User: The residue that catches my eye at this site is the target's Tyr49, an aromatic side chain on a helical surface crowded with arginines. The target is a ChlI/MoxR AAA lid domain-containing protein from Acidobacteriota, and the starting binder is a nanobody. Both chains are numbered sequentially from their first residue.

Target sequence: MTQIRVDDSLLDYIMAIVEATRHSEFLPIGVSPRGSIALRRAAQALAYYEGRDYCIPDDIKRLVLPVLAHRVIVSSKYSSPHKRSDEAEAILAEILRNIEVPL

Starting binder sequence: QVQLVESGGGLVQAGGSLRLSCAASGFDFDYYIMHWYRQAPGKEREWVAAIFVGSGFTHYADSVKGRFTISRDNAKNTVYLQMNSLKPEDTAVYYCNVMDLETEDSDDEYWGQGTQVTVSS

Structure prediction before any mutation:
Amino acid sequence: MTQIRVDDSLLDYIMAIVEATRHSEFLPIGVSPRGSIALRRAAQALAYYEGRDYCIPDDIKRLVLPVLAHRVIVSSKYSSPHKRSDEAEAILAEILRNIEVPL
Amino acid sequence: QVQLVESGGGLVQAGGSLRLSCAASGFDFDYYIMHWYRQAPGKEREWVAAIFVGSGFTHYADSVKGRFTISRDNAKNTVYLQMNSLKPEDTAVYYCNVMDLETEDSDDEYWGQGTQVTVSS
Repeated sequence: MTQIRVDDSLLDYIMAIVEATRHSEFLPIGVSPRGSIALRRAAQALAYYEGRDYCIPDDIKRLVLPVLAHRVIVSSKYSSPHKRSDEAEAILAEILRNIEVPL
Repeated sequence: QVQLVESGGGLVQAGGSLRLSCAASGFDFDYYIMHWYRQAPGKEREWVAAIFVGSGFTHYADSVKGRFTISRDNAKNTVYLQMNSLKPEDTAVYYCNVMDLETEDSDDEYWGQGTQVTVSS
């Protein structure tokens, strides 16, 4: 099995995203350590599907919502009962926009 | 114990369609990917399609894009592969696979026994 490289800067990026979810006023329950592992491994899988032996920042960016949105809890104070999934995605997208992408 | 049971394989004429199913049980992963792989006689196993649990994010090998669709029934924990416009080169044993994303252990993938698909010209 070919090992997919994840540079330290990308690991830092993942952790910045996860940390931001844990400090968001909109997310009383943010991303757990299991979620950070899952995001890294999902990014490695995506690199593999695309024929690469290394991850790039876009692998992380594309997977934040698909991997994490169902694993955070949105504050009932800021959400309607009908649209919590959409609101989780919007909150995570805003977090992602505010974190510097490594080069 | 993780169990994956494929079904729906068979003989079909070129240009035809088949729908494969994979019934999955025996795990409670919160984060996982389900895959289809295939292996033709004398060839290495190749990845065909993936679906990420939760969101339904999907990805396909170039050789099947536009012809195959992976989907999932969340209620039944069942994954499907709709195969349209089949070609003789699609002939292979098709394997269902689950990859656990929550572990860094080397034993993070689980495989079914496979179902044969044969496409005649």

How does the binder meet that surface?

Reply: All three of its CDR loops take part. Around the target's Tyr49 sit the binder's His35 (CDR1), Trp47 (framework), and Ala50, Phe52 and His59 (CDR2). Phe57, also in CDR2, packs against Leu63 and Pro66. CDR1 and CDR3 face the arginines: Asp30 and Glu102 pair with Arg34, Glu104 with Arg40, and Asp108 with Arg41, while Leu101 lies against Ala38, Arg41 and Ala42. Structures and outcomes here, whether up, down or flat, are all computed estimates, not measurements, so real binding remains unknown.

User: Start with Gly54 in CDR2, which sits near the target's His70 with little contact. What is the impact of G54V on binding strength?

Reply: Binding strength is predicted to increase, so G54V is carried into the working design. Glycine has no side chain to offer, whereas Val54 packs on His70. The likely reason is this added nonpolar contact. Elsewhere, the backbone of Asp100 gains a hydrogen bond to Arg41, while Phe52 loses its packing on Tyr49.

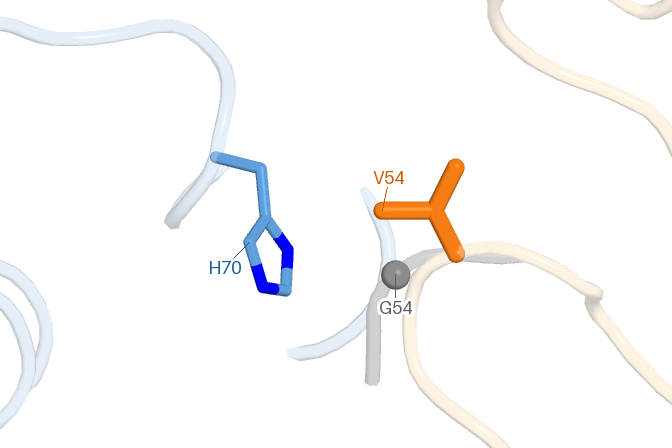
Close-up of G54V beside the target's His70, with the old residue in gray, the new side chain in orange and the target residue in blue. Here and below, any dashes link polar atoms that lie close in one sampled model; a bond that most other predictions lack is treated as absent in the text.

User: Phe57, in CDR2, packs on the target's Leu63 and Pro66. For F57L, which way does binding move?

Reply: Sharply downward: binding is predicted to deteriorate by a large margin, and Phe57 stays. Leu57 still reaches Pro66 but loses Leu63. Phe52 also gives up contacts with Leu63 and Val67, and Met99 lets go of Arg41. Leucine is just as greasy but smaller and not aromatic, so it probably fills this nonpolar patch less well.

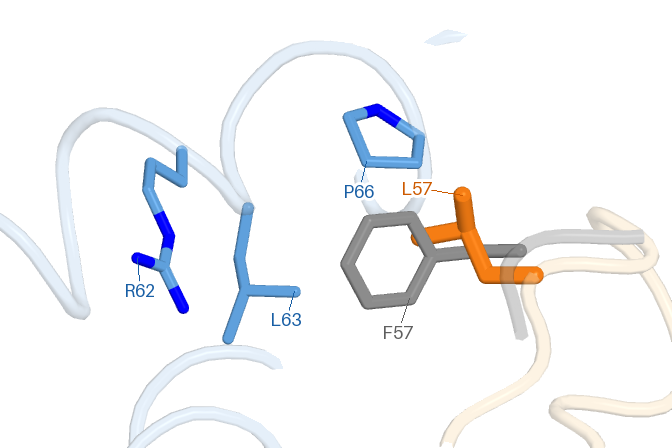
Close-up of F57L, with the target's Arg62, Leu63 and Pro66.

User: Now CDR3. Glu109 lies at the edge, making only slight contact with the target's Met1. Verdict on E109D?

Reply: Neutral, by prediction, so the working design keeps Glu109. Asp109 has the same negative charge on a shorter side chain. It makes only marginal contact with Met1 and Arg41, so little is exchanged in either direction, which fits a flat result.

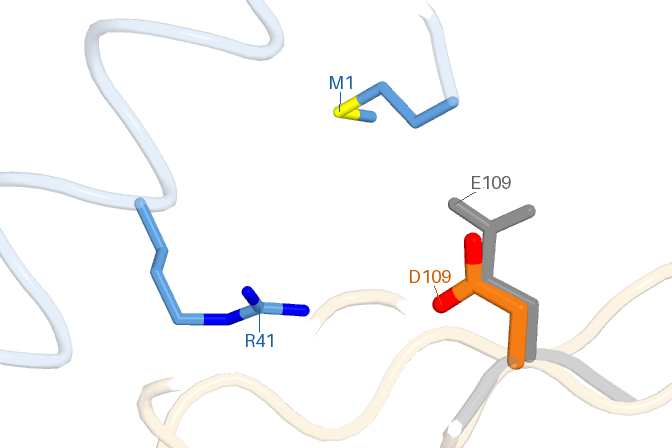
Close-up of E109D, with the target's Met1 and Arg41.

User: Thr103, also in CDR3, uses its backbone to hydrogen-bond to the target's Arg41. What verdict would you give T103E for binding the target?

Reply: Neutral; predicted binding is flat, and Thr103 remains. The hydrogen bond to Arg41 comes from the backbone, and it survives the change of side chain. Met99 gains packing on Ala45, without any clear benefit. The new negative charge near arginines might have been expected to help, but no salt bridge from Glu103 appears in the model.

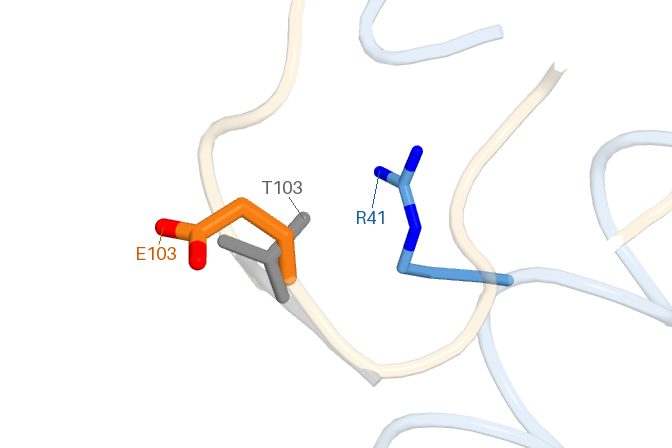
Close-up of T103E, with the target's Arg41.

User: Back to Phe57, the CDR2 residue resting on Leu63 and Pro66. What does F57P do to binding strength?

Reply: Binding strength is predicted to decrease severely, so the mutation is dropped. The modelling doesn't settle on a reliable placement for this mutant, which leaves no new contacts to interpret. What is certain is that proline lacks the aromatic ring that Phe57 lays against Leu63 and Pro66, and that loss is a plausible cause.

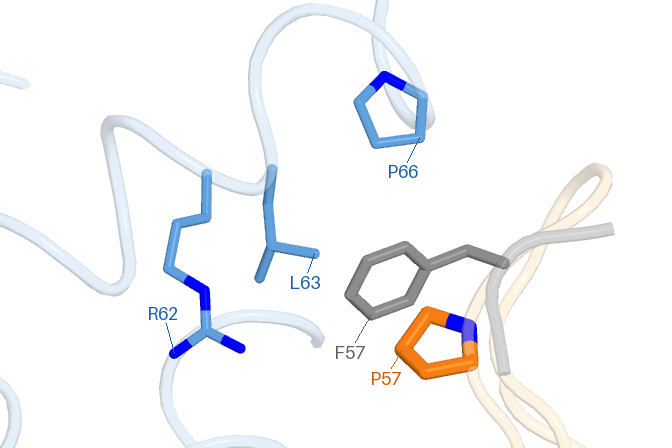
Close-up of F57P, with the target's Arg62, Leu63 and Pro66.

User: Leu101, in CDR3, packs on the target's Ala38, Arg41 and Ala42. In which direction does L101D shift binding?

Reply: Strongly downward in the predictions, and Leu101 is retained. Again the mutant has no dependable modelled pose. Aspartate could in principle attract Arg41, but it is charged and smaller than leucine, so it is probably a poor replacement where the side chain also has to cover two alanines.

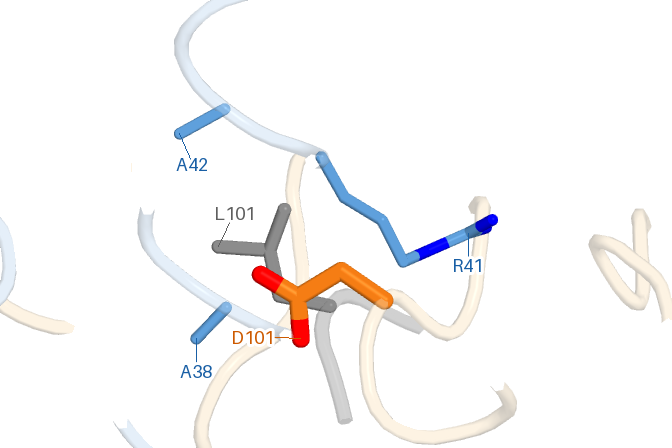
Close-up of L101D, with the variant laid onto the earlier design's pose and the target's Ala38, Arg41 and Ala42 shown.

User: Take two mutations together: V54L in CDR2, where Val54 packs on the target's His70, and D100G in CDR3, where the backbone of Asp100 hydrogen-bonds to Arg41. Verdict on V54L with D100G?

Reply: Detrimental, with a large predicted loss; neither mutation is kept. The model gives no trustworthy arrangement for the pair, so the contacts can't explain the drop. Leu54 is bulkier than valine, and Gly100 removes a charge and makes the loop more flexible. Either change could matter, and this mutant can't say which does.

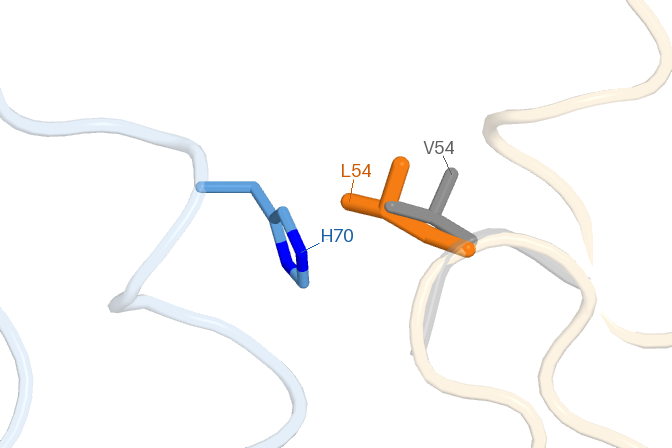
Close-up of V54L, with the variant laid onto the earlier design's pose beside the target's His70.

User: His35, in CDR1, both packs on Tyr49 of the target and hydrogen-bonds to it. What verdict would you give H35Y for binding the target?

Reply: Unfavourable; binding is predicted to go down by a wide margin, and His35 stays in the working design. No reliable pose emerges for Tyr35. Tyrosine is aromatic and can hydrogen-bond too, so chemistry alone doesn't rule it out. Its larger size is the likelier problem at a position already in close contact with Tyr49.

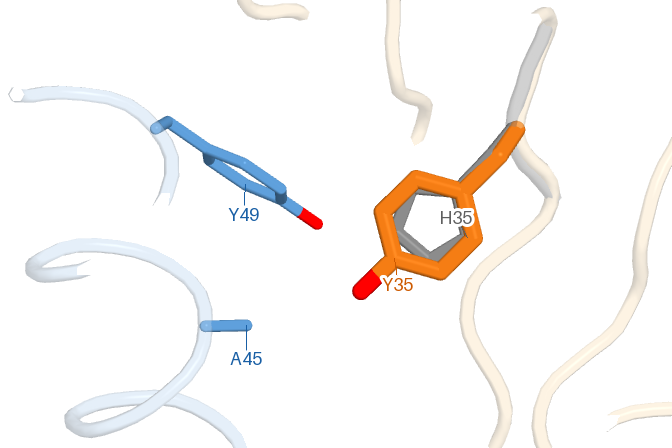
Close-up of H35Y, with the variant laid onto the earlier design's pose and the target's Ala45 and Tyr49 shown.

User: Another pair, both in CDR2: V54T, at the His70 contact, and H59E, where His59 packs on the target's Leu46 and Tyr49 and hydrogen-bonds to Glu50. What is their combined impact on binding strength?

Reply: Binding strength is predicted to fall heavily, and both mutations are left out. Thr54 still packs on His70. Glu59 keeps Leu46 and Tyr49 and gains a salt bridge with Arg62, but it gives up the hydrogen bond to Glu50. Trp47 also loses Tyr48. One possible cost is placing a second negative charge near Glu50, though the mutations weren't separated.

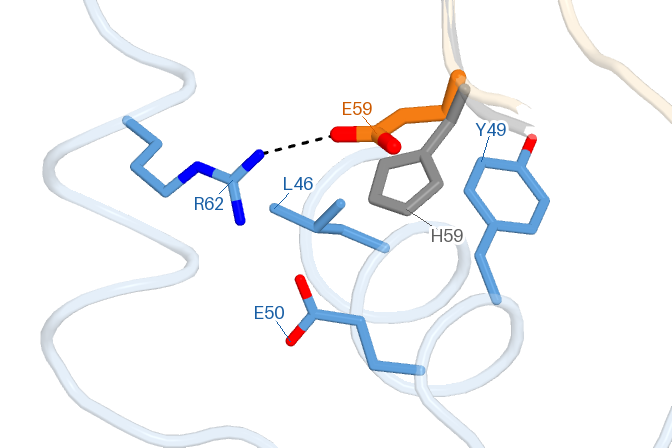
Close-up of H59E, with the target's Leu46, Tyr49, Glu50 and Arg62.

User: Two CDR3 mutations now: E102D and E109G. In the working design, Glu102 forms a salt bridge with the target's Arg71, while Glu109 has only its faint contact with Met1. Which way does binding go?

Reply: Upward: binding is predicted to improve, and both mutations join G54V in the working design. Asp102 keeps the salt bridge with Arg71 and also packs on Arg34. Gly109 has no lasting contact with the target. The shorter acid may suit the space between these arginines better, but the gain belongs to the pair, since neither mutation was tried alone.

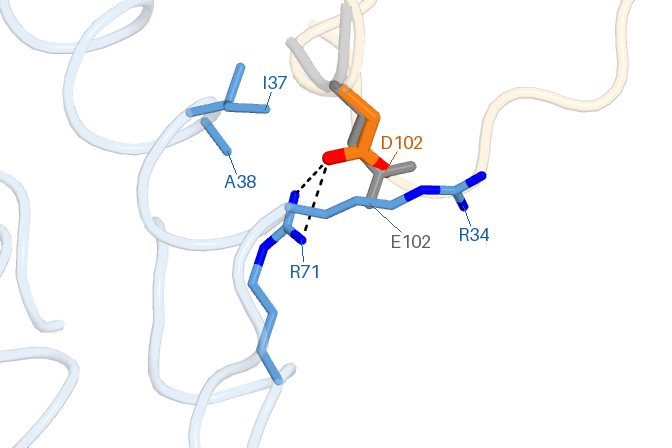
Close-up of E102D, with the target's Arg34, Ile37, Ala38 and Arg71.

User: Phe52, in CDR2, packs on the target's Ala42, Leu63 and Val67. Verdict on F52L?

Reply: Detrimental, by a clear predicted margin, so Phe52 stays. Leu52 holds on to Val67 and picks up Pro66, but loses Ala42 and Leu63. Nearby, Tyr31 gains packing on His70, while Ser55 loses its hydrogen bond to the backbone of Pro66. The smaller side chain probably can't span the nonpolar surface that phenylalanine covers.

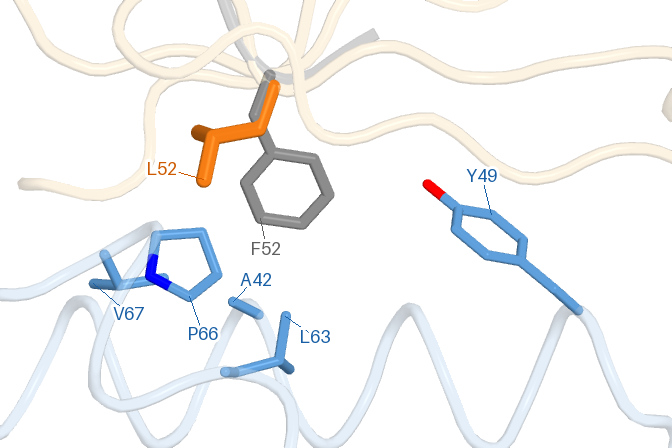
Close-up of F52L, with the target's Ala42, Tyr49, Leu63, Pro66 and Val67.

User: And if the aromatic ring is kept at that same position? What verdict would you give F52Y for binding the target?

Reply: Unfavourable; binding is predicted to drop steeply, and the mutation is rejected. The mutant has no confidently modelled pose. Tyrosine differs from phenylalanine only by a hydroxyl group, so the likely trouble is adding that polar group where the side chain faces Ala42, Leu63 and Val67.

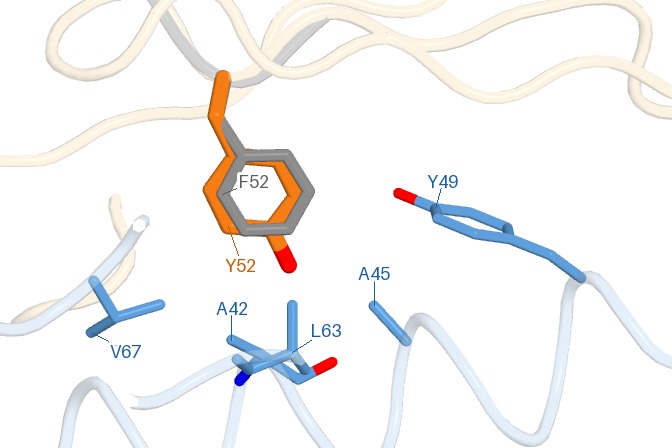
Close-up of F52Y, with the variant laid onto the earlier design's pose and the target's Ala42, Ala45, Tyr49, Leu63 and Val67 shown.

User: Tyr31, in CDR1, hydrogen-bonds through its side chain to the backbone of the target's His70 and packs on Arg71. What is the impact of Y31L on binding strength?

Reply: Binding strength is predicted to be essentially unaffected, and the working design keeps Tyr31. Leu31 can't make the side-chain hydrogen bond, but it packs on Val67 as well as Arg71. That added nonpolar contact may offset the lost polar one. Phe52 loses Val67, and Ser55 loses its hydrogen bond to the backbone of Pro66.

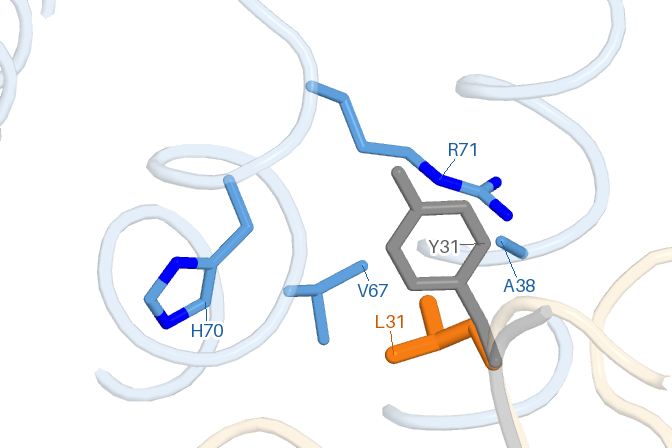
Close-up of Y31L, with the target's Ala38, Val67, His70 and Arg71.

User: Ala50 is a small CDR2 residue packed on the target's Tyr49. For A50I, what is the direction of change?

Reply: Steeply downward: binding is predicted to deteriorate, and Ala50 is kept. The modelling offers no firm pose to examine. Isoleucine is nonpolar like alanine but considerably larger, so crowding against Tyr49 is the simplest explanation.

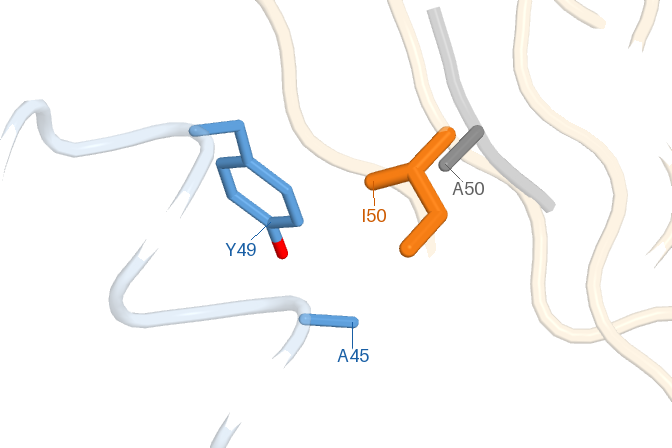
Close-up of A50I, with the target's Ala45 and Tyr49.

User: Phe57 again, with its packing on Leu63 and Pro66. Verdict on F57I?

Reply: Detrimental, with another large predicted loss, so Phe57 stays. No dependable pose is available for Ile57. Like leucine and proline at this position, isoleucine is nonpolar but has no aromatic ring. Greasiness alone therefore seems insufficient here.

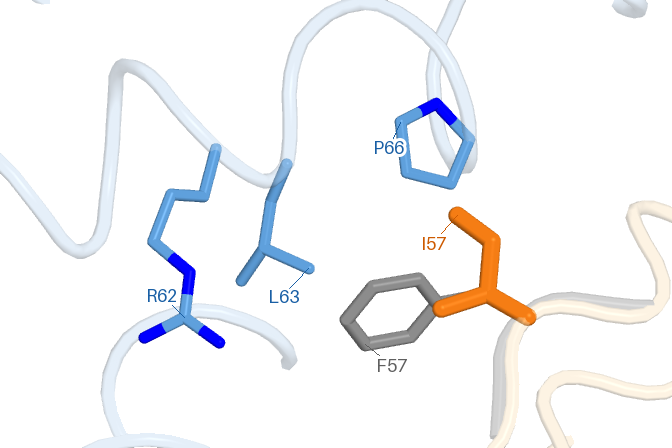
Close-up of F57I, with the variant laid onto the earlier design's pose and the target's Arg62, Leu63 and Pro66 shown.

User: Return to Tyr31 in CDR1, near the target's His70 and Arg71. What verdict would you give Y31D for binding the target?

Reply: Favourable; binding is predicted to go up, and Y31D enters the working design. Asp31 hydrogen-bonds to His70, still packs on Arg71 and adds a salt bridge with it. Ser55 loses its hydrogen bond to the backbone of Pro66, yet the balance is positive. The likely reason is the new negative charge facing a positively charged arginine.

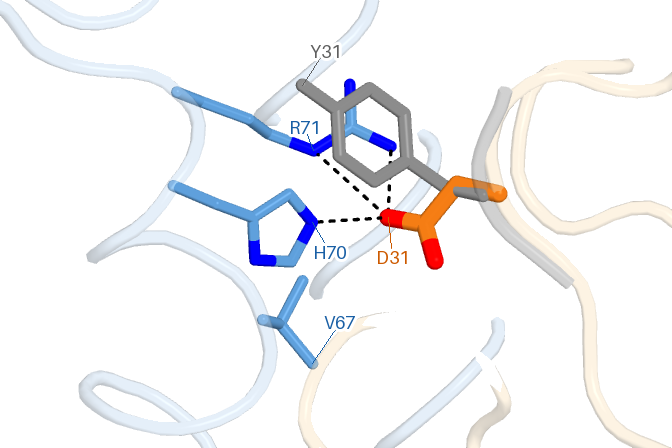
Close-up of Y31D, with the target's Val67, His70 and Arg71.

User: What if that aspartate becomes an aromatic residue? What does D31F do to binding strength?

Reply: Binding strength is predicted to decrease clearly, so Asp31 remains. Phe31 packs on both His70 and Arg71, but the hydrogen bond and the salt bridge disappear. Phenylalanine has no charge to offer Arg71, and the extra packing apparently doesn't make up for that.

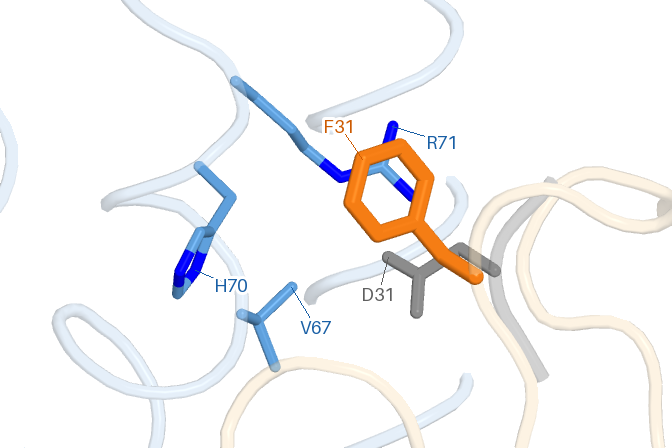
Close-up of D31F, with the target's Val67, His70 and Arg71.

User: Ser106, in CDR3, packs on the target's Thr2. For S106P, is there any directional change?

Reply: None of note: predicted binding stays about level, and Ser106 is kept. Pro106 loses the Thr2 contact and comes only marginally near Arg41. The serine's contact probably contributes little.

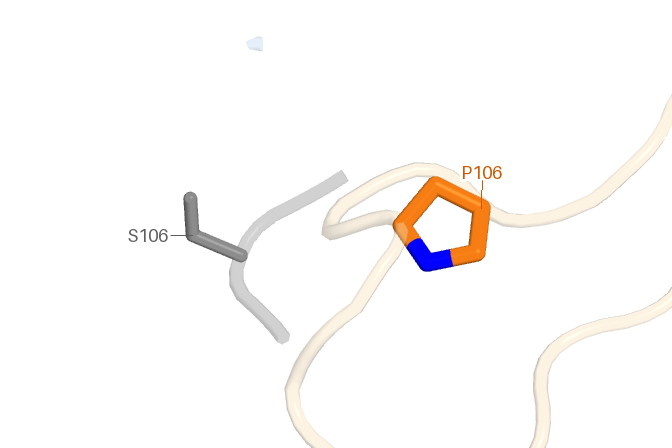
Close-up of S106P, with the old binder laid onto the new pose and no target residue near enough to draw.

User: One more pair: I33F in CDR1, where Ile33 lies near the target's Ala45 and Tyr49 with little contact, and S55P in CDR2, where Ser55 packs on Pro66. Verdict on I33F with S55P?

Reply: Detrimental, with a large predicted loss; neither is adopted. Phe33 gains packing on Ala42, Ala45 and Tyr49, but Pro55 has no steady contact with the target. Phe52 shifts onto Pro66 and loses Ala42 and Leu63, while Asp31 loses its packing on Arg71. The larger Phe33 may be displacing its neighbours, but the pair doesn't show which mutation is to blame.

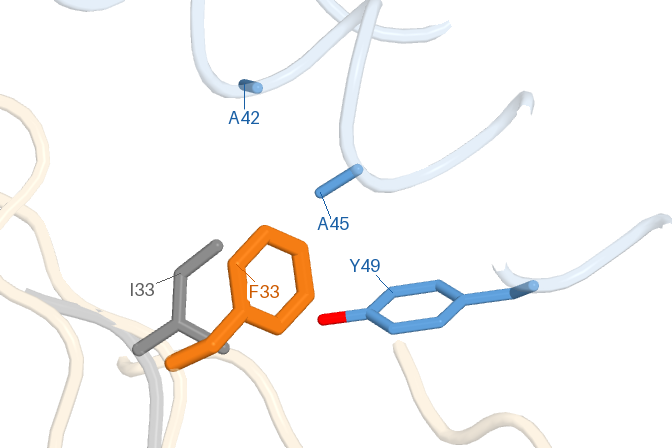
Close-up of I33F, with the target's Ala42, Ala45 and Tyr49.

User: So which design stands as the overall best?

Reply: The working design carrying G54V, E102D, E109G and Y31D. It is predicted to bind far better than the starting nanobody, with a confidently modelled interface.

Best design sequence: QVQLVESGGGLVQAGGSLRLSCAASGFDFDDYIMHWYRQAPGKEREWVAAIFVVSGFTHYADSVKGRFTISRDNAKNTVYLQMNSLKPEDTAVYYCNVMDLDTEDSDDGYWGQGTQVTVSS

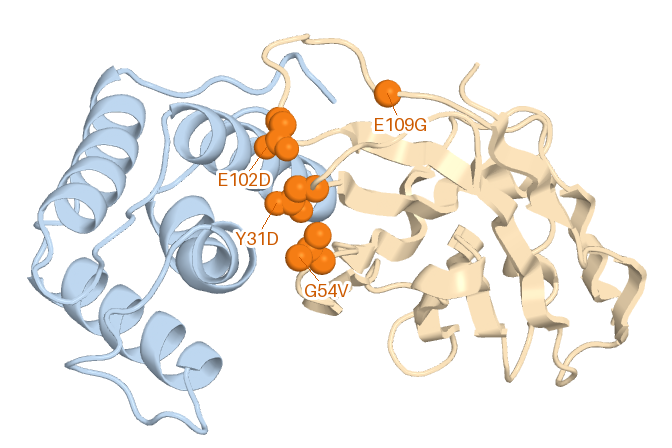
The whole complex, with the target in pale blue, the binder in pale orange and the side chains that differ from the start shown as orange spheres.

User: What, then, does this target want from a binder?

Reply: The predictions favor a nonpolar core with acids placed beside it. At position 57, keep phenylalanine against Leu63 and Pro66: leucine, isoleucine and proline all cost a great deal. Position 52 also wants phenylalanine, since leucine is too small and tyrosine adds an unwelcome polar group. Leu101 should stay nonpolar over Ala38, Arg41 and Ala42.

Around the target's Tyr49, the predictions favor His35 and a small Ala50; the larger replacements tried there are strongly disfavored. His59 also belongs to this cluster, but its only test came paired with V54T, so its own importance is unsettled.

Near His70 and Arg71, an acid at position 31 is favored over tyrosine, leucine or phenylalanine. Asp102 also pairs with Arg71, though its benefit can't be separated from that of E109G. Valine at position 54 is better than glycine beside His70; leucine and threonine appeared only in losing pairs, so they aren't individually ruled out.

Positions 103 and 106 tolerated the single changes tried, as did 109 when glutamate became aspartate. The main things to avoid are trading away the aromatic side chains at 52 and 57, adding bulk beside Tyr49, and giving up the negative charge that faces Arg71.